# Reading a helical binder against a DUF3343 domain, edit by edit

The target is a DUF3343 domain-containing protein from Planctomycetota, a domain family named for having no assigned function. The binder is a small, mostly helical protein of 94 residues.

Target sequence: MHDVILVQSTTHAIRIEKLLKKAELQVKLVPVPRHLSSDCGVAVRILADERNRCEEILSENSTPFEQIASLKK

Starting binder sequence: GHRFHSLNRREKRFFKRFLRRAARFVRKNGEDQATRQFFLLIVRRLLREIDYANGPFEIDLEDLLELFEAMFADDRRIREFLRREFRAFRRQLQ

Predicted starting complex, target first:
Amino acid sequence: MHDVILVQSTTHAIRIEKLLKKAELQVKLVPVPRHLSSDCGVAVRILADERNRCEEILSENSTPFEQIASLKK
Amino acid sequence: GHRFHSLNRREKRFFKRFLRRAARFVRKNGEDQATRQFFLLIVRRLLREIDYANGPFEIDLEDLLELFEAMFADDRRIREFLRREFRAFRRQLQ
Repeated sequence: MHDVILVQSTTHAIRIEKLLKKAELQVKLVPVPRHLSSDCGVAVRILADERNRCEEILSENSTPFEQIASLKK
Repeated sequence: GHRFHSLNRREKRFFKRFLRRAARFVRKNGEDQATRQFFLLIVRRLLREIDYANGPFEIDLEDLLELFEAMFADDRRIREFLRREFRAFRRQLQ
């Protein structure tokens, strides 16, 4: 089960991916899923059961993002 | 620490040249279609974001290189090209 972190720019996605990877979380840069945006962009895919930990890390590092959305399986 | 680079107008031109050279090499030599397409998406988005910025462009260049190398972990030729071009670009920054 995965969630995606939606971001303001590609630069934000790169920073978030690096930060979460350094914390040894399962993360990957992916294209924004079509149902979440008509604009072809970049997002950060995470494990759904790591979502709370991801949010803690982003908050602790004052790292902005727009929202976290679920990817249904 | 974070190491952000604030690229002025001239440095943005050098960075765009690096991105375009990387895209051309990956387009020609990238073996995995999905990886190639996603790399090209990242480059197109970065180029647009650089052009959209009304001032210096903020980015962690080391994070960018690490991302590119991880994307091509199984392709030494592309990693060596990207590393070489990145170093050439970095030498142009002051």

The site on the target has two characters. One side is a helix offering T10, T11 and I14, then the charged residues R15, E17, K18 and K21. The other is a greasy strand surface of L29, V30, P31 and V42, bordered by the loop residues D39, C40 and G41. S9 sits just before the helix.

The starting binder covers this site mainly with helix 2 and helix 3. From helix 2, F38 and L41 lie on the greasy strands, R45 reaches D39 and C40, and L46 and E49 meet the start of the target helix. From helix 3, D63 and E66 pair with target K18, while L67 covers I14 and L29. I59, on a binder strand, touches T11, and F4, in a loop near the binder's start, rests on R15.

Poses and outcomes here are all computed from modelled structures, not measured, so every binding effect is a prediction. Each design is compared with the template, meaning the best design so far.

## F4Q/L46N

The first design changes two greasy binder residues to polar amides. In the template, F4 rests against target R15, and L46 on helix 2 sits against target T10.

On the matter of F4Q/L46N, binding is predicted to suffer badly, and the template stays as it was. Q4 and N46 keep only slight contact with R15 and T10, and the neighboring contacts of E49 with T10 and I59 with T11 thin out too. A likely reason is that short polar side chains cover less greasy surface, though the pair can't say which edit matters more.

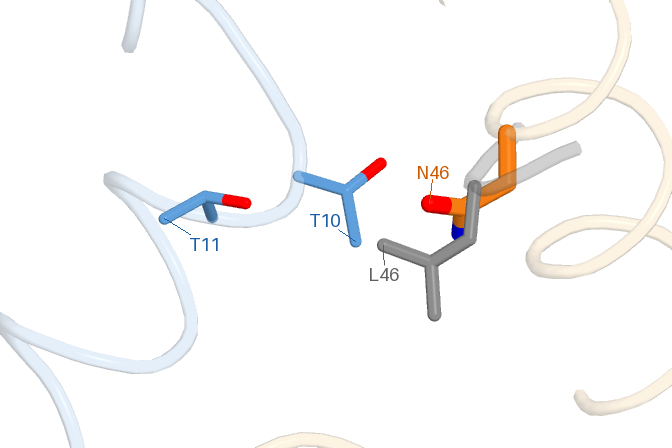
L46N in close-up, with the old side chain gray, the new one orange and target residues T10 and T11 blue. In every panel, a dashed line is a polar contact in that particular model; the discussion ignores those that don't recur across predictions.

## D63N/L67M

Both edits are on helix 3. D63 forms a salt bridge with target K18, and L67 packs against I14 and L29. Asparagine is about the size of aspartate but uncharged; methionine is greasy like leucine but more flexible.

The D63N/L67M variant should, by prediction, bind the target far less tightly than the template, which is kept. N63 still touches K18 but has no salt bridge, while M67 holds both of its old contacts. I59 also loses T11. The missing charge pair may contribute, but these contacts don't fully explain so large a drop.

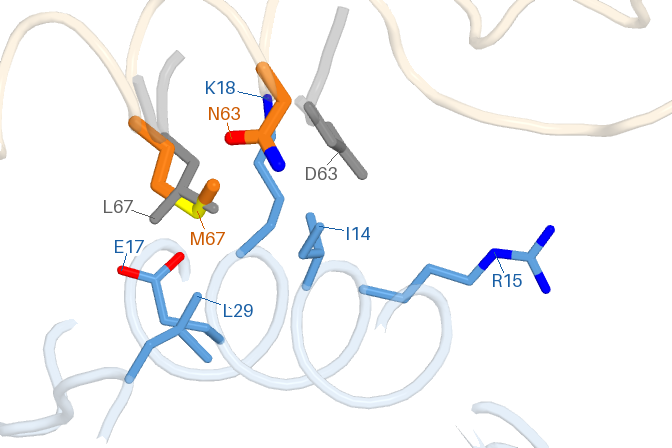
D63N and L67M in close-up, with target residues I14, R15, E17, K18 and L29.

## F4E/E49K

Here F4, the loop residue on target R15, becomes an acid, and E49 on helix 2 goes from negative to positive. E49 packs on S9 and T10 and hydrogen-bonds to T10, including its backbone.

With F4E/E49K, the binder's predicted hold on the target loosens greatly, and the template remains. The model no longer settles on a reliable pose, so there are no new contacts to interpret. One plausible cause is that lysine can't replace the hydrogen bonds glutamate makes at T10, but this design alone doesn't separate the two edits.

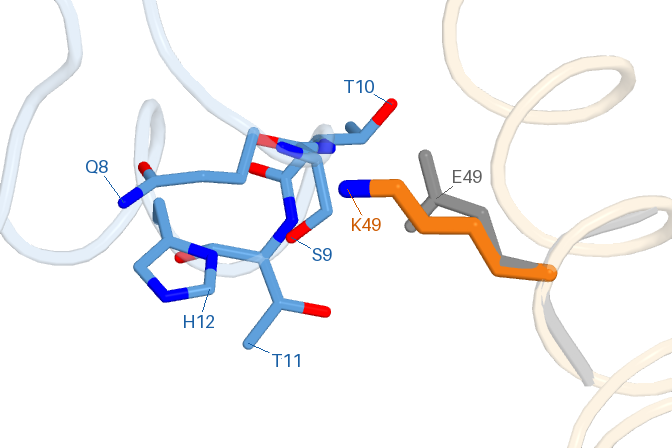
E49K laid onto the earlier design's pose, with target residues Q8, S9, T10, T11 and H12.

## L41D/I59T

L41 sits in the middle of helix 2's contact surface, against target P31, C40 and V42. I59 packs on T11. The edits put an acid at 41 and a smaller, more polar threonine at 59.

On the matter of L41D/I59T, binding is predicted to suffer severely, so neither edit is carried forward. Again the modelled pose can't be trusted. The likeliest reason is that a charged side chain is poorly suited to the greasy surface around P31 and V42, although the change at 59 may share the blame.

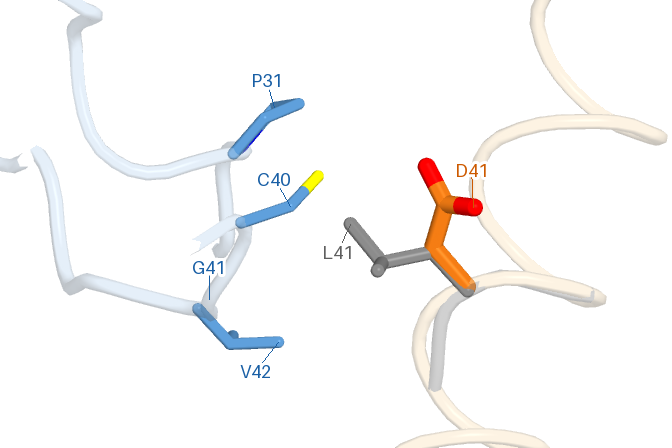
L41D laid onto the earlier design's pose, with target residues P31, C40, G41 and V42.

## F4E

This design makes the change at position 4 by itself. The template's phenylalanine packs on target R15, and glutamate offers a negative charge instead.

The F4E variant should, by prediction, bind the target more tightly than the template, and it becomes the new template. E4 now forms a salt bridge with R15. Opposite charges meeting at the rim of the site is a sensible explanation. The result also shifts suspicion for the earlier F4E/E49K failure toward E49K.

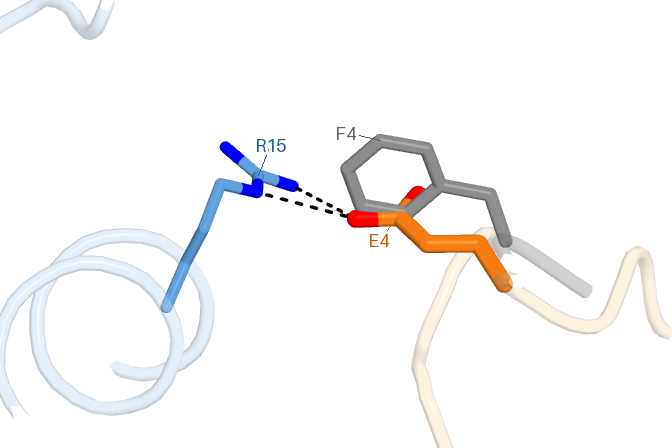
F4E in close-up, with target residue R15.

## E4Q/R45E

E4 holds its salt bridge to target R15. R45, on helix 2, has a salt bridge with D39 and a side-chain hydrogen bond to the backbone of C40. The edits neutralize the first and reverse the charge of the second.

With E4Q/R45E, the predicted hold of the binder on the target is essentially unchanged, and the template stays. Q4 and E45 make only light contact, and L41 loses its touch on C40. Since both salt bridges vanish at no clear cost, neither looks essential, though opposing effects within the pair could hide each other.

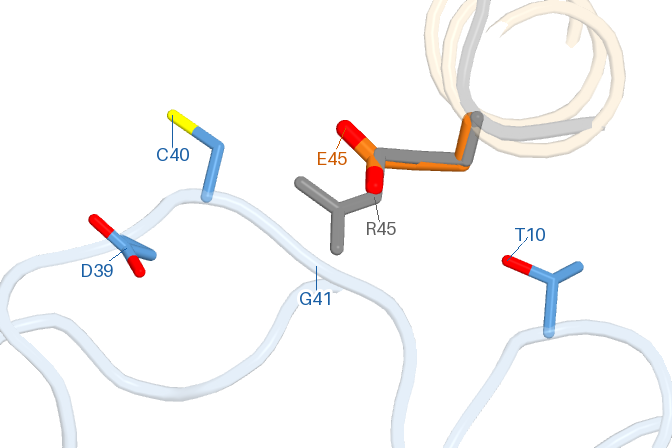
R45E in close-up, with target residues T10, D39, C40 and G41.

## F38L/E49K

F38 spreads over the target's greasy strands, touching L29, V30, P31 and V42. Leucine keeps the greasy character without the aromatic ring. E49, with its contacts at S9 and T10, is changed to lysine again.

On the matter of F38L/E49K, binding is predicted to suffer heavily, and the template is unchanged. No dependable pose emerges. E49K has now appeared in two badly failing pairs, which fits a need for glutamate's hydrogen bonds at T10, but F38L has yet to be seen apart from it.

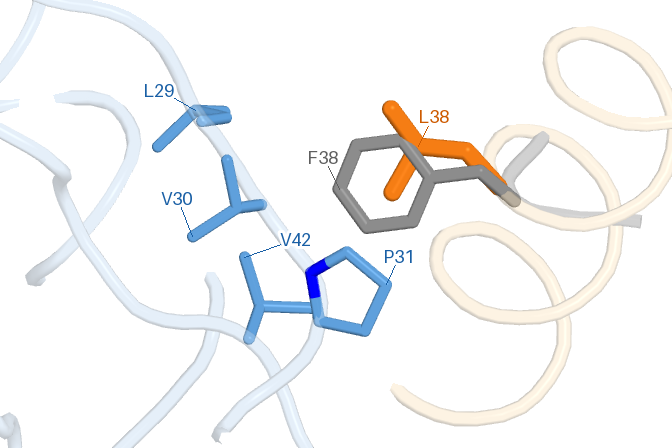
F38L laid onto the earlier design's pose, with target residues L29, V30, P31 and V42.

## R48N

R48, on helix 2, forms a salt bridge with target D39 in the template. Asparagine is shorter and has no charge.

The R48N variant should bind the target about as well as the template, by prediction, and it is not carried forward. N48 has no lasting contact with the target. R45 also pairs with D39 in the template, so the salt bridge from 48 may simply be redundant.

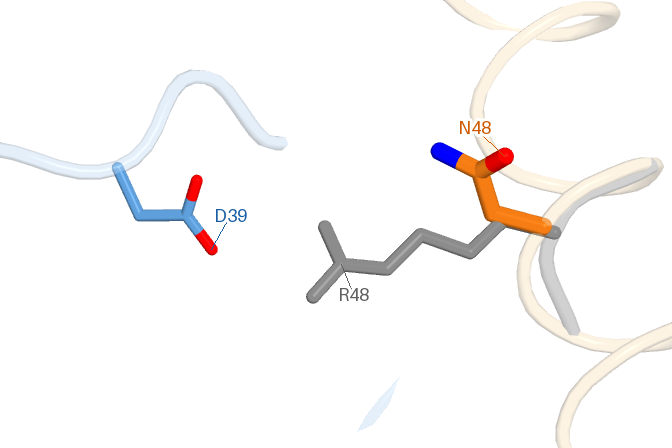
R48N in close-up, with target residue D39.

## R45K

This edit swaps one positive side chain for another. R45 pairs with target D39 and hydrogen-bonds to the backbone of C40.

With R45K, the predicted hold of the binder on the target is about the same, and arginine stays in the template. K45 keeps the hydrogen bond to C40 but not the salt bridge to D39, and L41 again loses C40. The D39 pairing seems to add little, in line with the E4Q/R45E result.

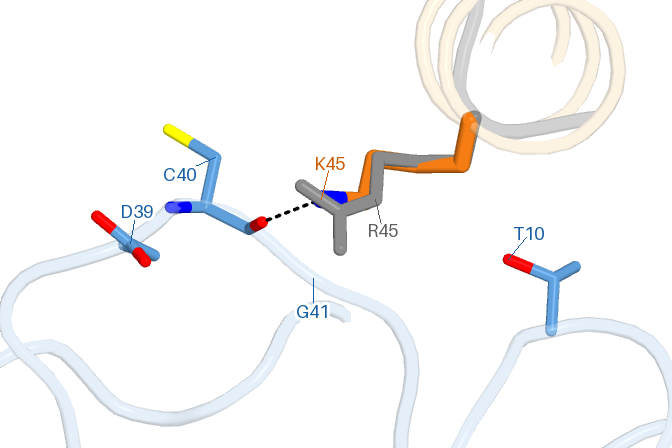
R45K in close-up, with target residues T10, D39, C40 and G41.

## I59S

I59 packs on target T11 from a binder strand. Serine is much smaller, and polar.

On the matter of I59S, binding is predicted to suffer plainly, so the template keeps its isoleucine. S59 makes no steady contact, and F57 also comes away from T11. Nearby D60 moves into contact with T11 and takes over the salt bridge to R15 that E4 gives up. The probable reason is lost greasy surface, which the new charge pair doesn't repay.

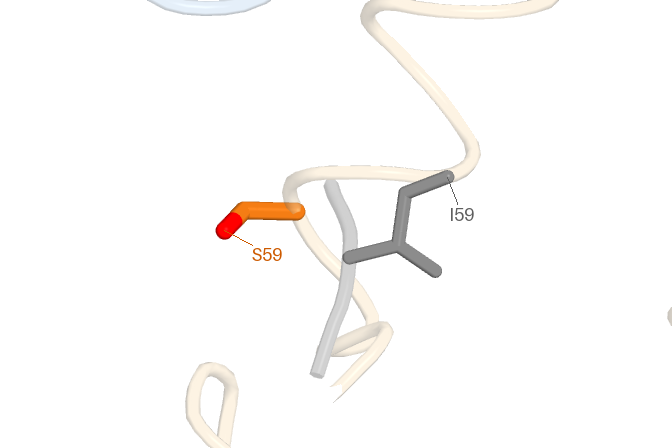
I59S in close-up, with the old binder laid onto the new pose and no target residue close enough to be drawn.

## F38L/R45Q

F38 covers target L29, V30, P31 and V42, while R45 pairs with D39 and hydrogen-bonds to the backbone of C40. Leucine is smaller than phenylalanine but still greasy, and glutamine is neutral but can still hydrogen-bond.

The F38L/R45Q variant should, by prediction, bind the target more tightly than the template, and both edits are carried forward. L38 keeps L29, V30 and P31 but not V42. Q45 keeps the C40 hydrogen bond and packs on G41. E4 loses its salt bridge to R15, and L41 its contact with C40. The essential chemistry survives at both positions, but the contacts don't show where the gain comes from, or which edit brings it.

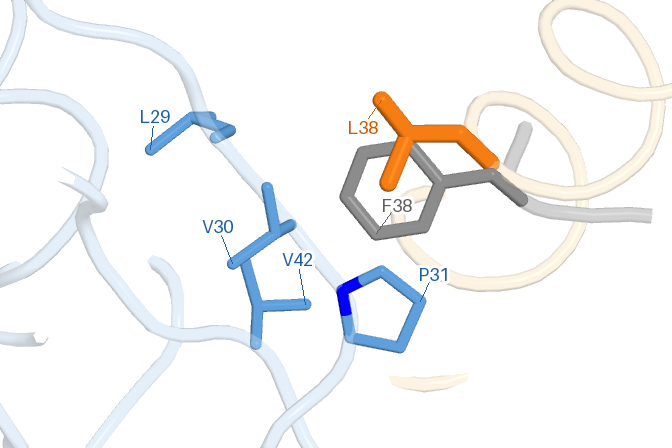
F38L in close-up, with target residues L29, V30, P31 and V42.

## E66D/Q92G

E66 on helix 3 pairs with target K18. Q92, on the last helix, has no steady contact with the target. Aspartate is one carbon shorter than glutamate, and glycine has no side chain.

With E66D/Q92G, the binder's predicted hold on the target is roughly unchanged, and the template stays. D66 still forms the salt bridge with K18, which fits an unchanged charge, and position 92 remains clear of the interface.

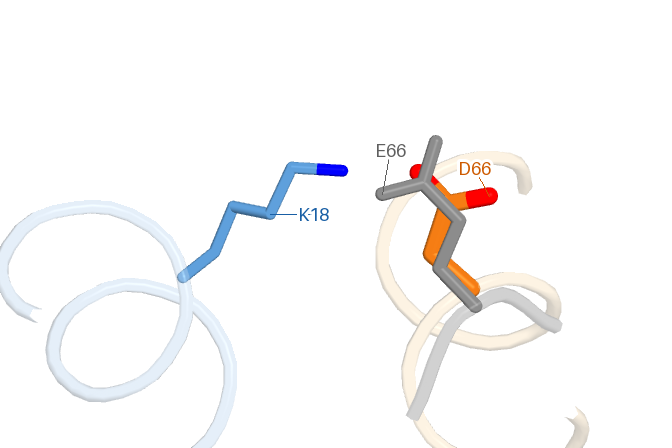
E66D in close-up, with target residue K18.

## A70D

A70 lies further along helix 3, only just reaching target K21. Aspartate brings a negative charge to that lysine.

On the matter of A70D, binding is predicted to be about the same, and alanine remains. D70 does form a salt bridge with K21, but D63 loses its own with K18. One charge pair replacing another may explain the level result.

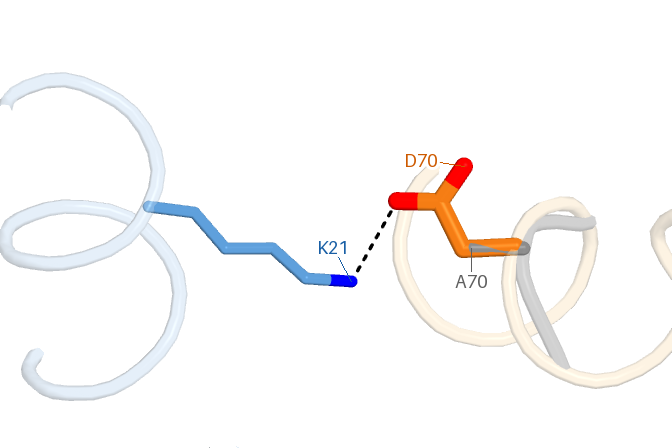
A70D in close-up, with target residue K21.

## E49I/L64M

E49 is still packed on S9 and T10, with its hydrogen bonds to T10. This time it becomes greasy isoleucine. L64, on helix 3, only grazes target I14 and becomes methionine.

The E49I/L64M variant should, by prediction, bind the target far less tightly than the template, which is kept. I49 packs on S9 and T11, and R48 gains a hydrogen bond to the backbone of D39, while M64 touches I14 as lightly as before. Isoleucine's side chain can't hydrogen-bond, so the loss at T10 is the likelier cause, though the edits aren't tested separately.

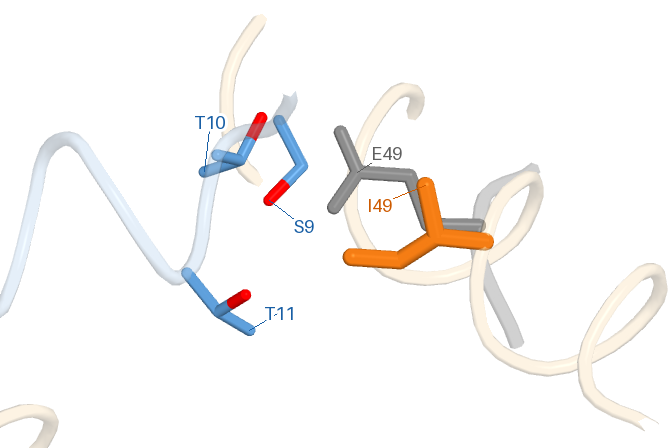
E49I in close-up, with target residues S9, T10 and T11.

## V26A/R90M

V26 on helix 1 and R90 on helix 4 both lack steady contact with the target. One edit trims a greasy side chain, and the other removes a charge.

With V26A/R90M, the predicted hold of the binder on the target is about the same, and neither edit is adopted. Both new residues stay out of contact. The salt bridge from E4 to R15 reappears, without a clear benefit. Distance from the target probably explains the small effect.

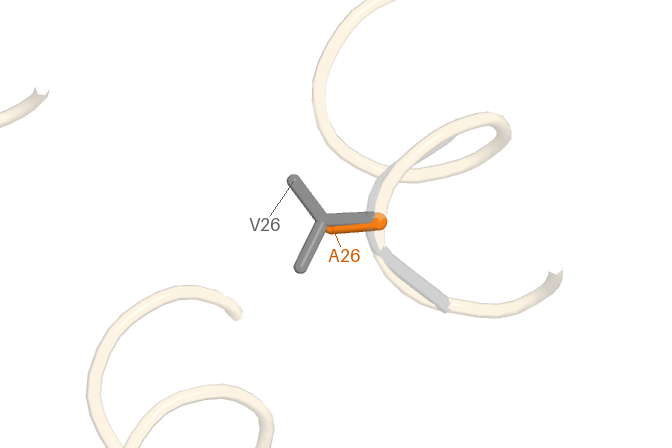
V26A in close-up, with no target residue close enough to be drawn.

## R24K/E66D

R24, on helix 1, makes no steady contact with the target, and lysine preserves its positive charge. E66, paired with target K18, is shortened to aspartate once more.

On the matter of R24K/E66D, binding is predicted to be about the same, and the template stands. K24 remains out of contact, and D66 keeps its salt bridge with K18. Both edits preserve charge, which fits the result.

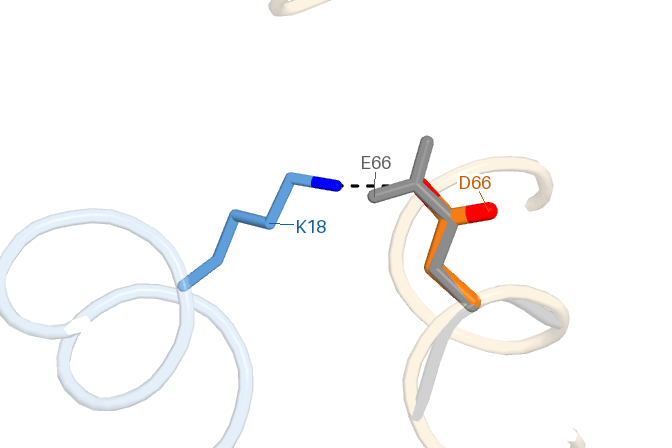
E66D in close-up, with target residue K18.

## The final design

The best design overall is the starting binder with F4E, F38L and R45Q. It is predicted to bind better than the start, through a confidently modelled interface.

Final binder sequence: GHREHSLNRREKRFFKRFLRRAARFVRKNGEDQATRQLFLLIVRQLLREIDYANGPFEIDLEDLLELFEAMFADDRRIREFLRREFRAFRRQLQ

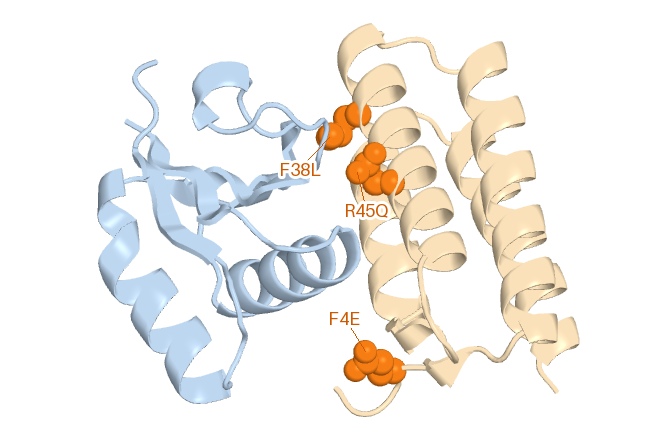
The whole final complex, with the target pale blue, the binder pale orange and the side chains that differ from the start shown as orange spheres.

## What this target wants from a binder

The predictions favor a greasy center on helix 2. Position 38 should stay greasy to cover L29, V30 and P31, and leucine serves there in the best design. Position 41 appears to want leucine against P31 and V42, and position 46 leucine against T10. The polar or charged replacements at 41 and 46 were tried only alongside other edits, so those two lessons are tentative.

Glutamate at 49 looks like the key polar residue, hydrogen-bonding to T10. Every design that replaces it falls far behind, whether with lysine or isoleucine, though always with a second edit present. Isoleucine at 59 is better supported, since serine alone weakens the predicted binding.

On helix 3, L67 covers I14 and L29, while acids at 63 and 66 suit K18. Aspartate and glutamate appear interchangeable at 66. The case for D63 is less certain, because its salt bridge is lost in one poor design and in one that holds level.

At the rim, glutamate at 4 improves on phenylalanine near R15, yet its salt bridge comes and goes. Position 45 tolerates several side chains, and the salt bridges to D39 seem dispensable. The predictions advise against placing charge on the greasy strands, shrinking I59, or giving up E49's hydrogen bonds to gain contacts elsewhere.